# Nanobody edits against a DUF1508 domain-containing protein

Target, a DUF1508 domain-containing protein from Gammaproteobacteria: MSRFELNKSDDGKFNFSLKGDNGETLLVNSKPYFSKGSAMSDISSIRNNCEYEDRYERKEANGKYFFNLQAANHAVLGVSEEYPNEQMLEDAIALAKSQGTTGDIQASA

Starting nanobody (VHH): QVQLQESGGGLVQAGGSLRLSCAASGSISGILWMGWYRQAPGKQREFVAISGDGDIQLAGSVKGRFTISRDNAKNTVYLQMNSLEPEDTAVYYCNVWYRGKDYWGQGTQVTVSA

In silico complex, binder last:
């Protein structure tokens, strides 16, 4: 089952990740969060945006490929892992589109 | 790896001012979130201020007295601390958040005498 994982670090920052059906990390937060609510709000936005092709900004840096997932207003909601080639990038986008709508959120203390 | 170089701490009388700086270097290809935490003796490390991607956040206890700014060309963050009070006495730590990782400076002592 795909799910969002939301964790609070010892310094009080919140971080999230979208985990795919096989446990792979598809997205992580693009900025640090200082409240659980702000992290949860962007997770909700990811669910509402991840199905649409035009929300994906493909990036290449240092021979690696990654994507940003954006809201309709171009605010960055999450960022992918780095992939070694374009095919793996496109496979990850396809998974984010199909699995990013999950309502399952696992929050650790 | 990101390396941090802090400066600017010291001893000041109440009502005085100090300016802290922290420069980040290393393999940096994206936006850094740079800021400051502080830790008073016997207390937990607490958030002071952070700046990144055009945003600024300040802890309520320092709002109106402290200002955070940065020079993006130098990857350097500054904390201007005005109207200092004895309760601001702490070790101030530079914090950089980059792609899900936190980097910490060694800390600089700020002491505010009555």
């Amino acid at each position: 089952m795909s799910r969002f994982e939301l964790n609070k670090s010892d310094d009080g920052k919140f971080n999230f990740s979208l985990k795919g059906d096989n446990g792979e990390t598809l997205l992580v937060n693009s900025k640090p969060y200082f409240s659980k609510g702000s992290a949860m709000s962007d997770i909700s936005s990811i669910r509402n945006n991840c199905e649409y092709e035009d929300r994906y900004e493909r990036k290449e840096a240092n021979g690696k490929y990654f994507f940003n997932l954006q809201a309709a207003n171009h605010a960055v909601l999450g960022v992918s892992e780095e992939y070694p080639n374009e095919q793996m990038l496109e496979d990850a986008i396809a998974l984010a589109k199909s699995q990013g709508t999950t309502g399952d959120i696992q929050a650790s203390a | 790896q990101v390396q941090l170089q802090e400066s600017g701490g010291g001893l000041v009388q109440a009502g005085g001012s100090l300016r802290l700086s922290c420069a980040a270097s290393g393999s940096i290809s994206g936006i850094l979130w740079m800021g400051w935490y502080r830790q008073a003796p016997g207390k937990q490390r607490e958030f002071v201020a952070i700046s990144g991607d055009g945003d600024i956040q300040l802890a309520g206890s320092v709002k109106g007295r402290f200002t955070i700014s940065r020079d993006n060309a130098k990857n350097t963050v500054y904390l201007q601390m005005n109207s200092l009070e004895p309760e601001d006495t702490a070790v101030y730590y530079c914090n950089v958040w980059y792609r899900g990782k936190d980097y910490w400076g060694q800390g600089t002592q700020v002491t505010v005498s009555a």

The target site combines strand residues, including Lys13, Asn15, Val28 and Phe66, with loop residues, including Asp11, Asn29 to Pro32, Phe34 and Glu82. Numbering is sequential along each chain, without an antibody scheme. All structures and binding outcomes here are computed, not measured. Each mutant is built on and compared with the baseline, the best design so far.

## W33E/W97I/R99N

Binder Trp33 (CDR1) lies against target Lys31 and Pro32. In CDR3, Trp97 covers target Lys13 and Asn29 to Pro32, and Arg99 touches target Glu82. In the modelled complex, this mutant binds far less favorably than the baseline. No reliable pose emerges, perhaps because two broad rings leave the same target loop at once.

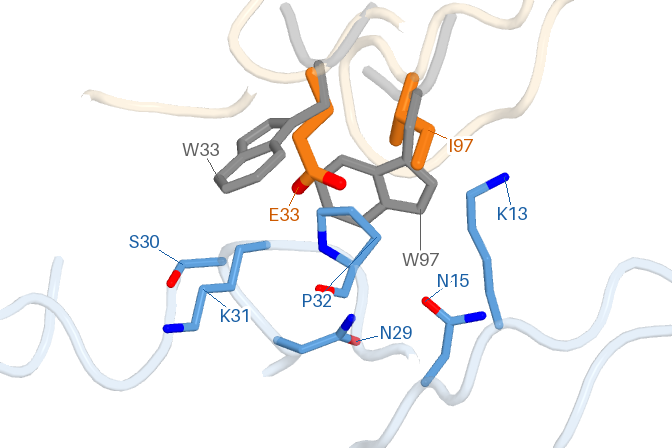
W97I and W33E overlaid on the baseline pose near target Lys13 and Asn29 to Pro32, with old side chains gray, new ones orange and target residues blue. Throughout, dashed lines are the polar contacts of just the one model drawn; the discussion ignores those that don't recur across predictions.

## S29R/W33I/I50M

Binder Ser29 (CDR1) grazes target Asn62, Trp33 meets target Lys31 and Pro32, and Ile50 (CDR2) meets target Phe34. Under these edits, the predicted interface becomes much weaker. The binder cannot be placed with confidence; isoleucine may be a poor substitute for a flat ring against proline.

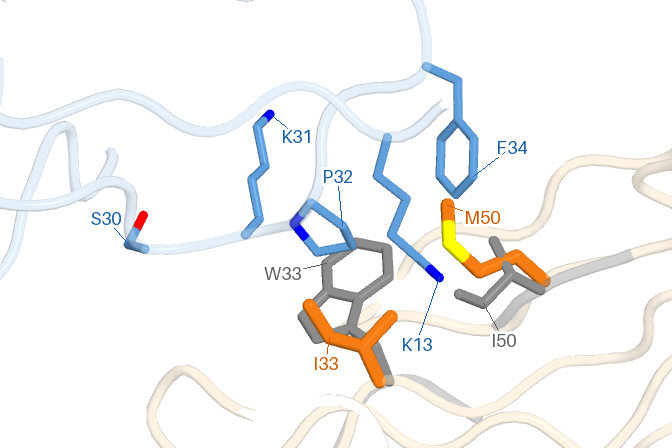
W33I and I50M overlaid on the baseline pose near target Lys31, Pro32 and Phe34.

## W33F/R99A/D102N

Binder Trp33 rests on target Lys31 and Pro32, and Arg99 on target Glu82. Asp102 (CDR3) forms a salt bridge with target Lys13, close to the like-charged target Asp11. Modelled binding drops sharply, and the pose is uncertain. Keeping an aromatic at 33 is not enough here, though losing two CDR3 charges could be responsible.

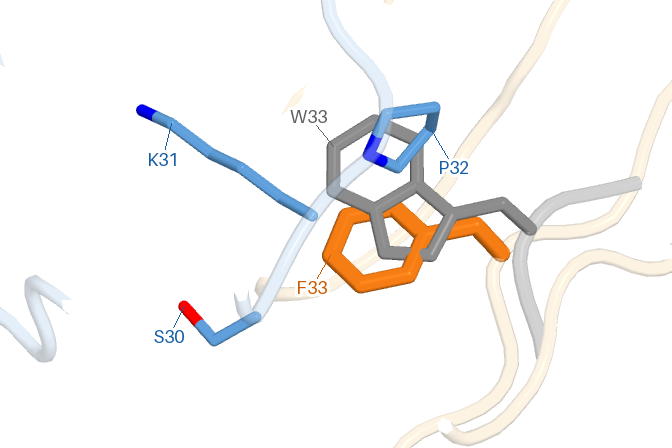
W33F beside target Ser30, Lys31 and Pro32.

## W33R/R99Y

These edits replace binder Trp33, on target Lys31 and Pro32, and Arg99, on target Glu82. They greatly weaken predicted binding. No dependable pose results, plausibly because a positive charge is brought toward the target's lysine and another is withdrawn from its glutamate.

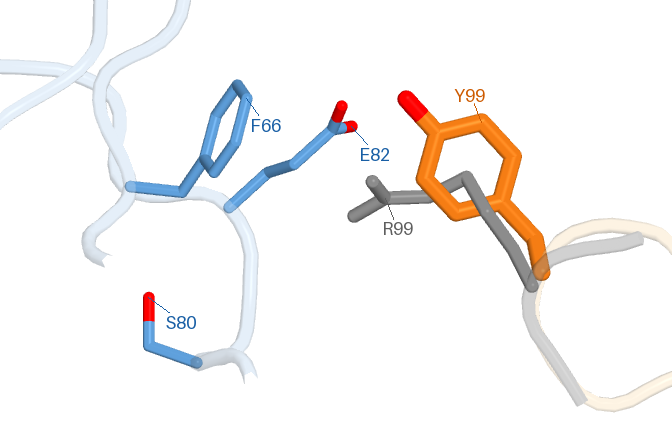
R99Y overlaid on the baseline pose near target Phe66, Ser80 and Glu82.

## S29I/N95V/R99Y

Binder Ser29 brushes target Asn62, Asn95 (CDR3) hydrogen-bonds to target Lys13, and Arg99 contacts target Glu82. Set against the baseline, the mutant is predicted to be a far weaker binder. Its placement is unresolved despite an intact Trp33. Valine cannot accept the lysine's hydrogen bond, which may contribute.

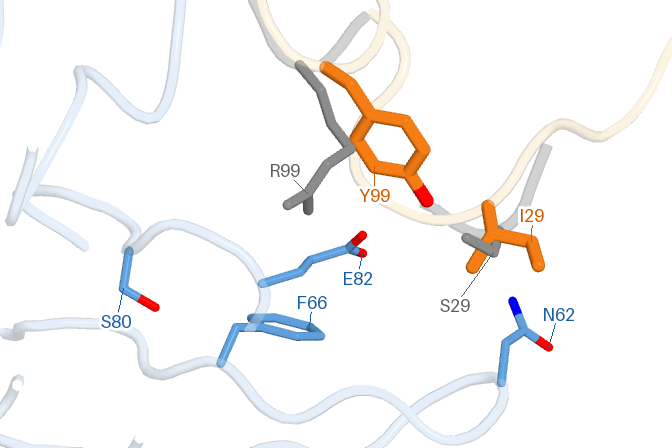
R99Y and S29I overlaid on the baseline pose near target Asn62, Phe66 and Glu82.

## W97Y

Binder Trp97 spans target Lys13 and Asn29 to Pro32. As a result of W97Y, predicted affinity is gained, and this mutant becomes the baseline. Tyr97 stays on target Lys31 and Pro32 and hydrogen-bonds to the backbone and side chain of target Asn29. Binder Arg99 shifts from target Glu82 toward Phe66, Phe67 and Asn68, while binder Tyr37 loses its bond to target Lys13. The smaller side chain probably fits this loop better.

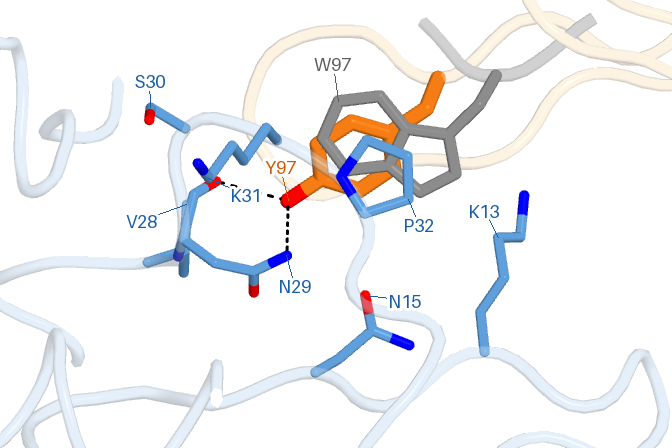
W97Y beside target Lys13 and Asn29 to Pro32.

## L58Y

Binder Leu58 (CDR2) has no persistent target contact. In the computed complex, L58Y binds far less favorably than the baseline. Tyr58 also stays clear of the target, and binder Trp33 even gains a hydrogen bond to the target Ser30 backbone. The contacts do not explain the loss.

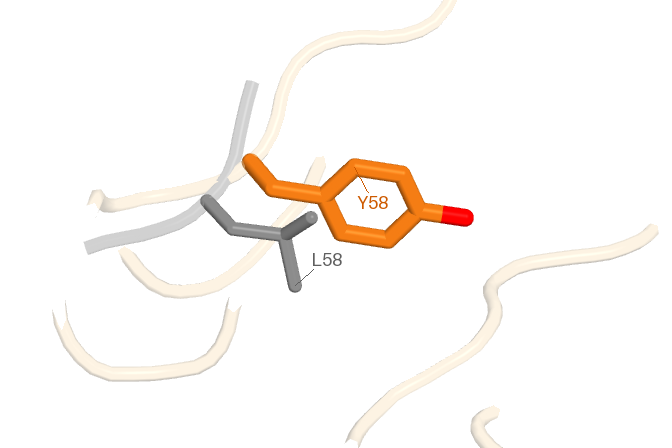
L58Y, with no target residue near enough to draw.

## Q57I/Y97L

Binder Gln57 (CDR2) touches target Phe34, and Tyr97 bonds to target Asn29 while covering Lys31 and Pro32. Under this pair, the modelled interface becomes much stronger, and both edits are carried forward.

Ile57 offers target Phe34 a nonpolar surface, and Leu97 keeps only the packing on target Lys31 and Pro32. Binder Ser29 now bonds to target Glu82, while binder Ile31 and Trp33 engage target Ser30. Binder Arg99 leaves target Phe67 and Asn68, and binder Ile50 loses target Phe34. Compact hydrophobic packing seems to outweigh the tyrosine's hydrogen bonds, although neither edit is isolated.

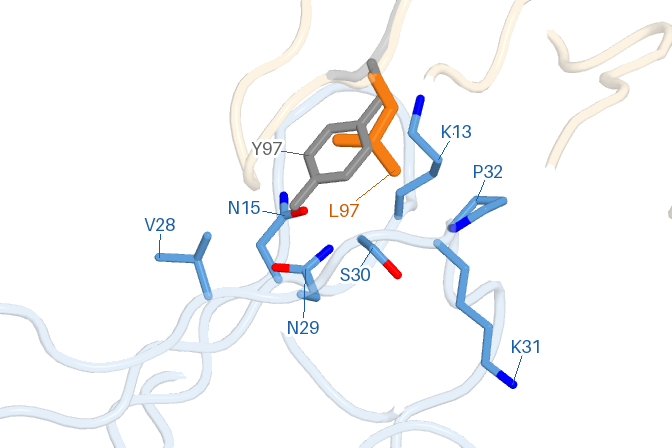
Y97L beside target Asn29 to Pro32.

## S27L/R99L/D102Y

Binder Ser27 (CDR1) makes no lasting contact. Arg99 now lies on target Phe66, bonds to the Ser80 backbone and pairs with Glu82, while binder Asp102 pairs with target Lys13. Computed binding falls steeply. Leu27 remains unengaged, Leu99 meets target Phe66, Val79 and Glu82, and Tyr102 touches target Lys13 and bonds to Asn15. These contacts apparently cannot replace two salt bridges.

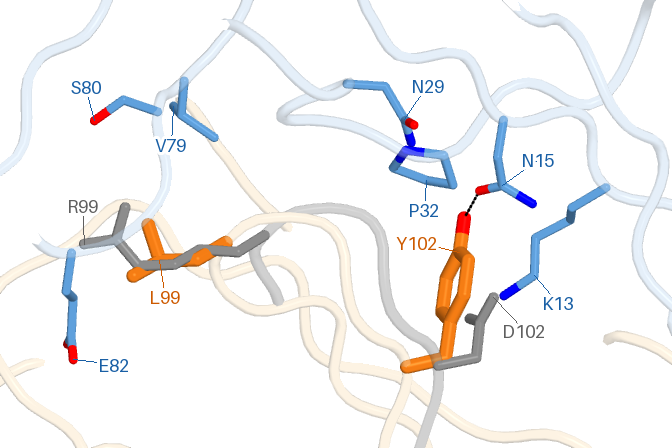
R99L and D102Y near target Lys13, Asn15, Val79 and Glu82.

## G100L/D102H

Binder Gly100 (CDR3) shares a backbone-to-backbone hydrogen bond with target Asn29, and Asp102 pairs with target Lys13. The edits severely weaken modelled binding, leaving no credible pose. Leucine may crowd the close backbone approach, and histidine removes the lysine's acidic partner.

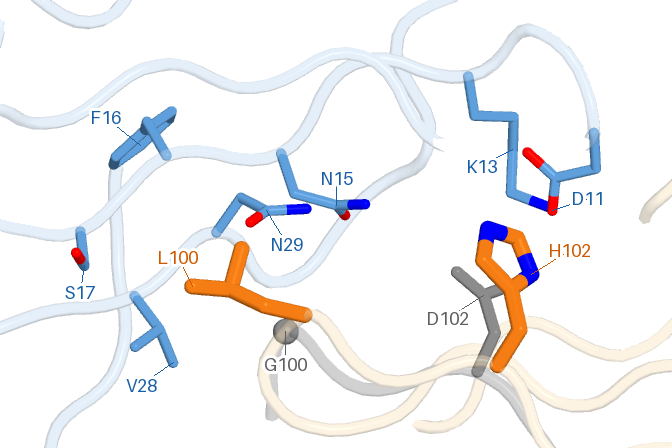
G100L and D102H overlaid on the baseline pose near target Lys13, Asn15, Val28 and Asn29.

## S27N

Binder Ser27 has no regular contact with the target. Set against the baseline, S27N is predicted to be a roughly equivalent binder and is not kept. Asn27 is likewise unengaged, so the polar swap probably has little to act on.

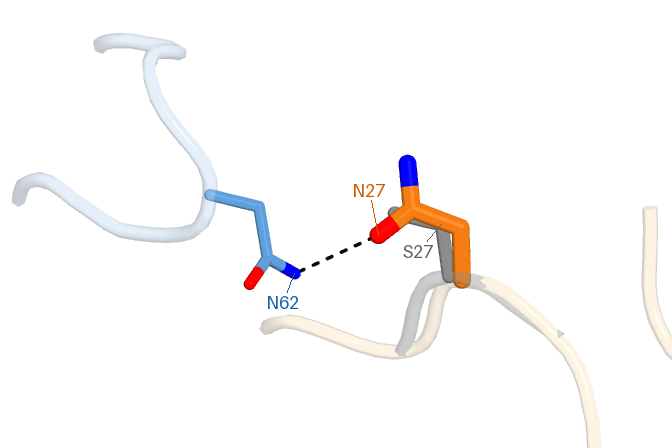
S27N near target Asn62.

## L58Y/L97W

Binder Leu58 lies off the interface, and Leu97 sits on target Lys31 and Pro32. With these edits, much predicted affinity is lost. Tyr58 makes no steady contact. Trp97 spreads to target Lys13, Asn15, Asn29 and Ser30, but binder Ile31 and Trp33 lose target Ser30, and Ile31 also loses target Val76. The ring may displace CDR1, though L58Y alone was already unfavorable.

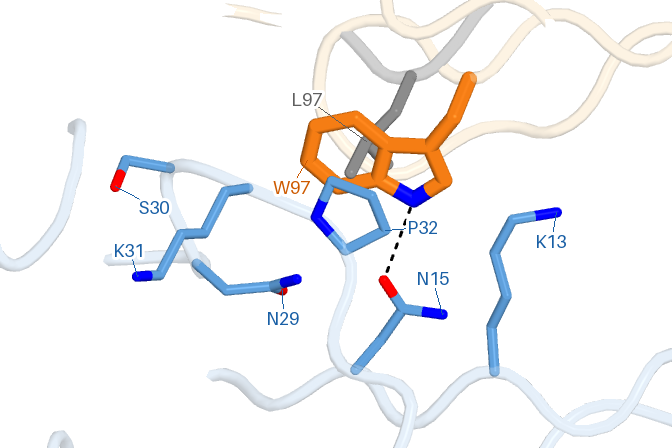
L97W beside target Lys13, Asn15 and Asn29 to Pro32.

## I56T/L97W/G100A

Binder Ile56 (CDR2) has no stable contact, Leu97 covers target Lys31 and Pro32, and Gly100 bonds to target Asn29. In the model, this mutant binds much less favorably than the baseline. Thr56 stays unengaged, and Ala100 touches target Val28 without the backbone bond. Trp97 spreads as before and the same CDR1 contacts vanish, again suggesting excess bulk at 97.

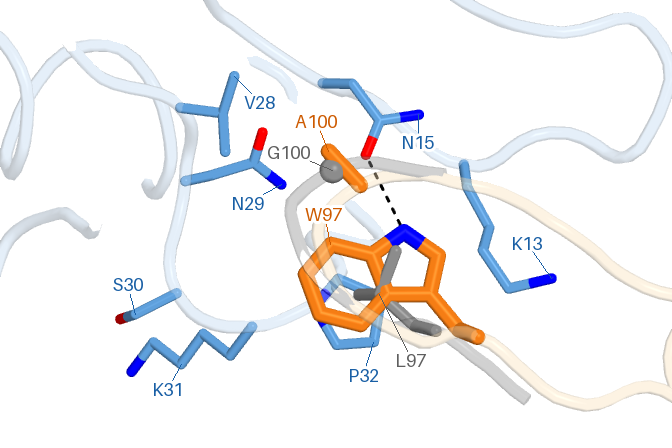
L97W and G100A near target Asn15 and Val28 to Pro32.

## I31L/I57Y/D102H

Binder Ile31 (CDR1) contacts target Ser30 and Val76, Ile57 meets target Phe34, and Asp102 pairs with target Lys13. Under these edits, the computed interface becomes far weaker. Leu31 retains only target Val76, Tyr57 stays on target Phe34, and His102 disengages. Target Lys13 also loses its hydrogen bonds from binder Tyr37 and Asn95, so the collapse of this polar network is a likely cause.

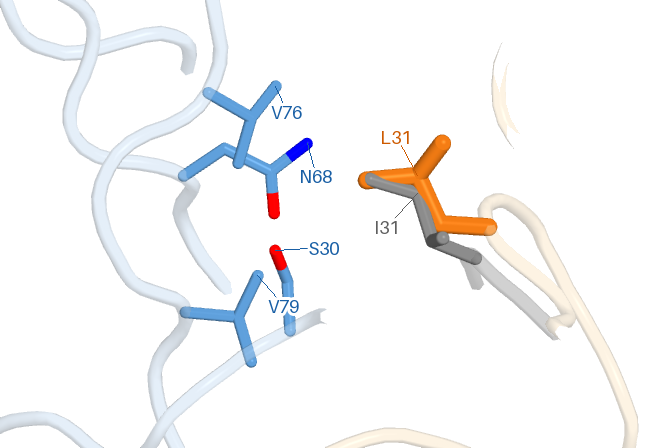
I31L near target Ser30, Val76 and Val79.

## L97M/R99K

Binder Leu97 rests on target Lys31 and Pro32, and Arg99 engages target Phe66, Ser80 and Glu82. Predicted binding drops markedly. Met97 adds target Ser30, which binder Ile31 loses. Lys99 touches target Val79 and keeps the Glu82 salt bridge, but gives up Phe66 and Ser80. Charge alone may not replace arginine's flat, hydrogen-bonding end, although methionine could share the blame.

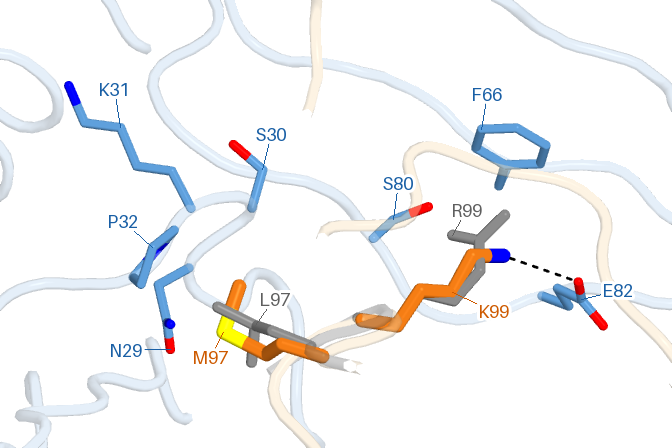
R99K and L97M near target Lys31, Pro32, Phe66, Ser80 and Glu82.

## L97A

Binder Leu97 lies against target Lys31 and Pro32. L97A greatly weakens predicted binding. The nanobody adopts a different pose, with Ala97 on target Gly37 and Ser38. A methyl group is probably too small to hold the original loop contact.

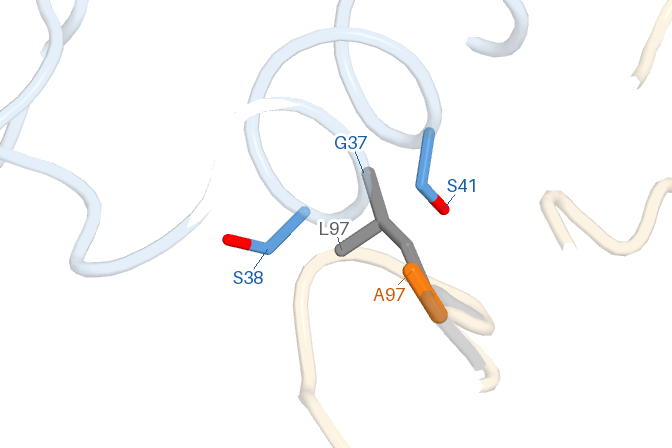
L97A near target Gly37, Ser38 and Ser41, with the baseline binder overlaid on the mutant's pose.

## I57E/G100A/D102S

Binder Ile57 touches target Phe34, Gly100 bonds to target Asn29, and Asp102 pairs with target Lys13. Set against the baseline, the mutant is predicted to be a weaker binder. Ala100 keeps the backbone bond and adds target Asn15 and Val28. Ser102 trades the salt bridge for a hydrogen bond to target Asp11, and Glu57 puts a charge against target Phe34; either could account for the decline.

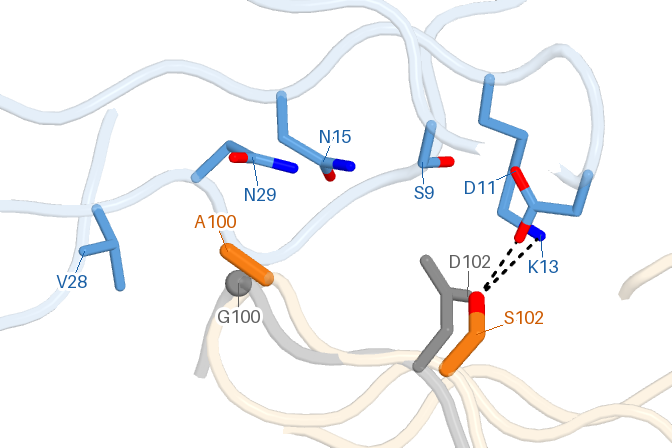
G100A and D102S near target Asp11, Lys13, Asn15, Val28 and Asn29.

## G100F

Binder Gly100 meets target Asn29 backbone to backbone. As a result of G100F, modelled affinity is greatly reduced. No convincing pose is found, suggesting that this space, which can admit alanine, cannot hold a ring.

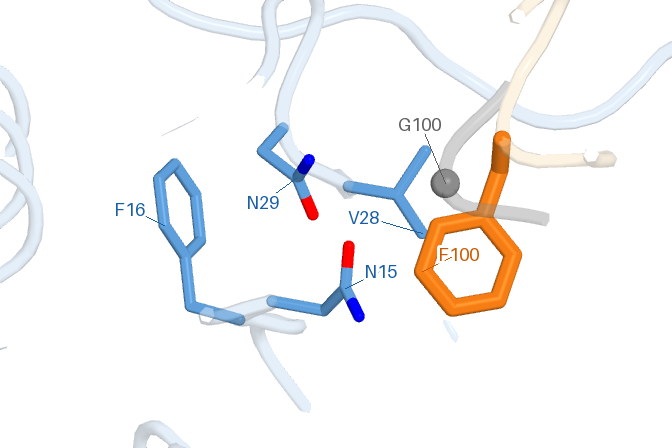
G100F near target Asn15, Phe16, Val28 and Asn29.

## S29G/L32F/G100A

Binder Ser29 hydrogen-bonds to target Glu82, Leu32 (CDR1) has no sustained contact, and Gly100 bonds to target Asn29. In the predicted complex, this mutant binds more favorably than the baseline and replaces it.

Gly29 only skims target Ala61, Asn62 and Phe66, Phe32 stays off the target, and binder Trp33 loses its bond to target Ser30. Ala100 packs against target Asn15 and Val28 while preserving the backbone bond. Its methyl may fill a small gap, but both earlier mutants containing G100A fared worse than their baseline, so the CDR1 edits may matter too.

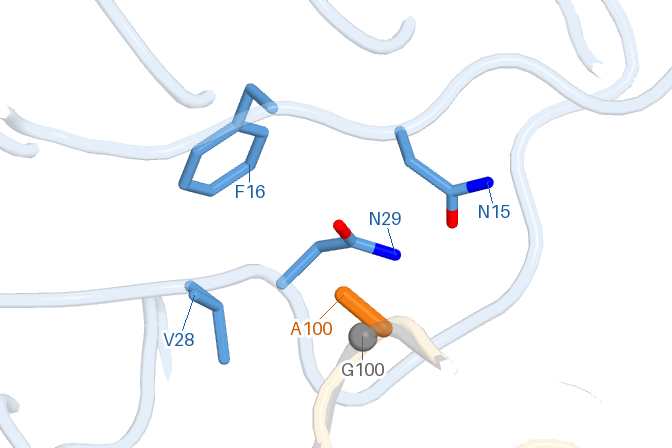
G100A near target Asn15, Phe16, Val28 and Asn29.

## The resulting design

The best design overall carries S29G/L32F/Q57I/W97L/G100A. It is predicted to bind far better than the start, with a confidently modelled interface.

Final sequence: QVQLQESGGGLVQAGGSLRLSCAASGSIGGIFWMGWYRQAPGKQREFVAISGDGDIILAGSVKGRFTISRDNAKNTVYLQMNSLEPEDTAVYYCNVLYRAKDYWGQGTQVTVSA

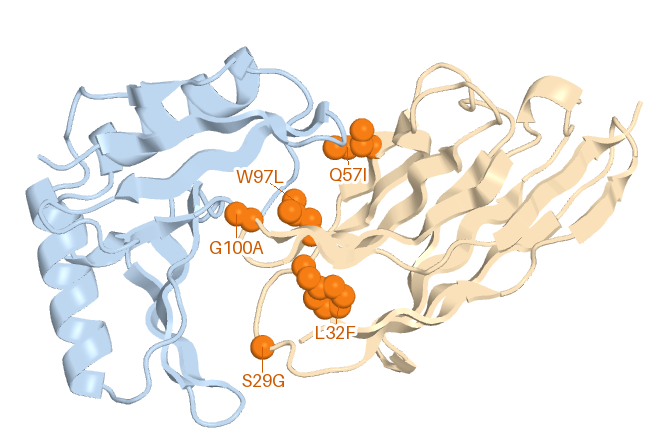
The final complex, with the target pale blue, the binder pale orange and side chains that differ from the start as orange spheres.

## What the target wants

The predictions favor hydrophobic cover for the target loop around Lys31, Pro32 and Phe34. Binder Trp33 and a medium-sized Leu97 lie on the first two, and binder Phe47, Ile50 and Ile57 surround the third. Binder Ile31 adds packing on target Ser30 and Val76.

They also favor specific polar partners. Target Lys13 takes hydrogen bonds from binder Tyr37 and Asn95 and a salt bridge from Asp102, despite the nearby target Asp11, which binder Tyr37 and Trp104 contact. Binder Arg99 serves target Phe66, Ser80 and Glu82 together. Binder position 100 suits glycine or alanine, whose backbone can reach target Asn29.

The predictions disfavor bulk at binder position 100, alanine or tryptophan in place of Leu97, and tyrosine at 58. Every mutant replacing binder Trp33, Asn95, Arg99 or Asp102 is also predicted to bind worse, though each carries other edits, so the evidence for keeping these residues is suggestive rather than isolated.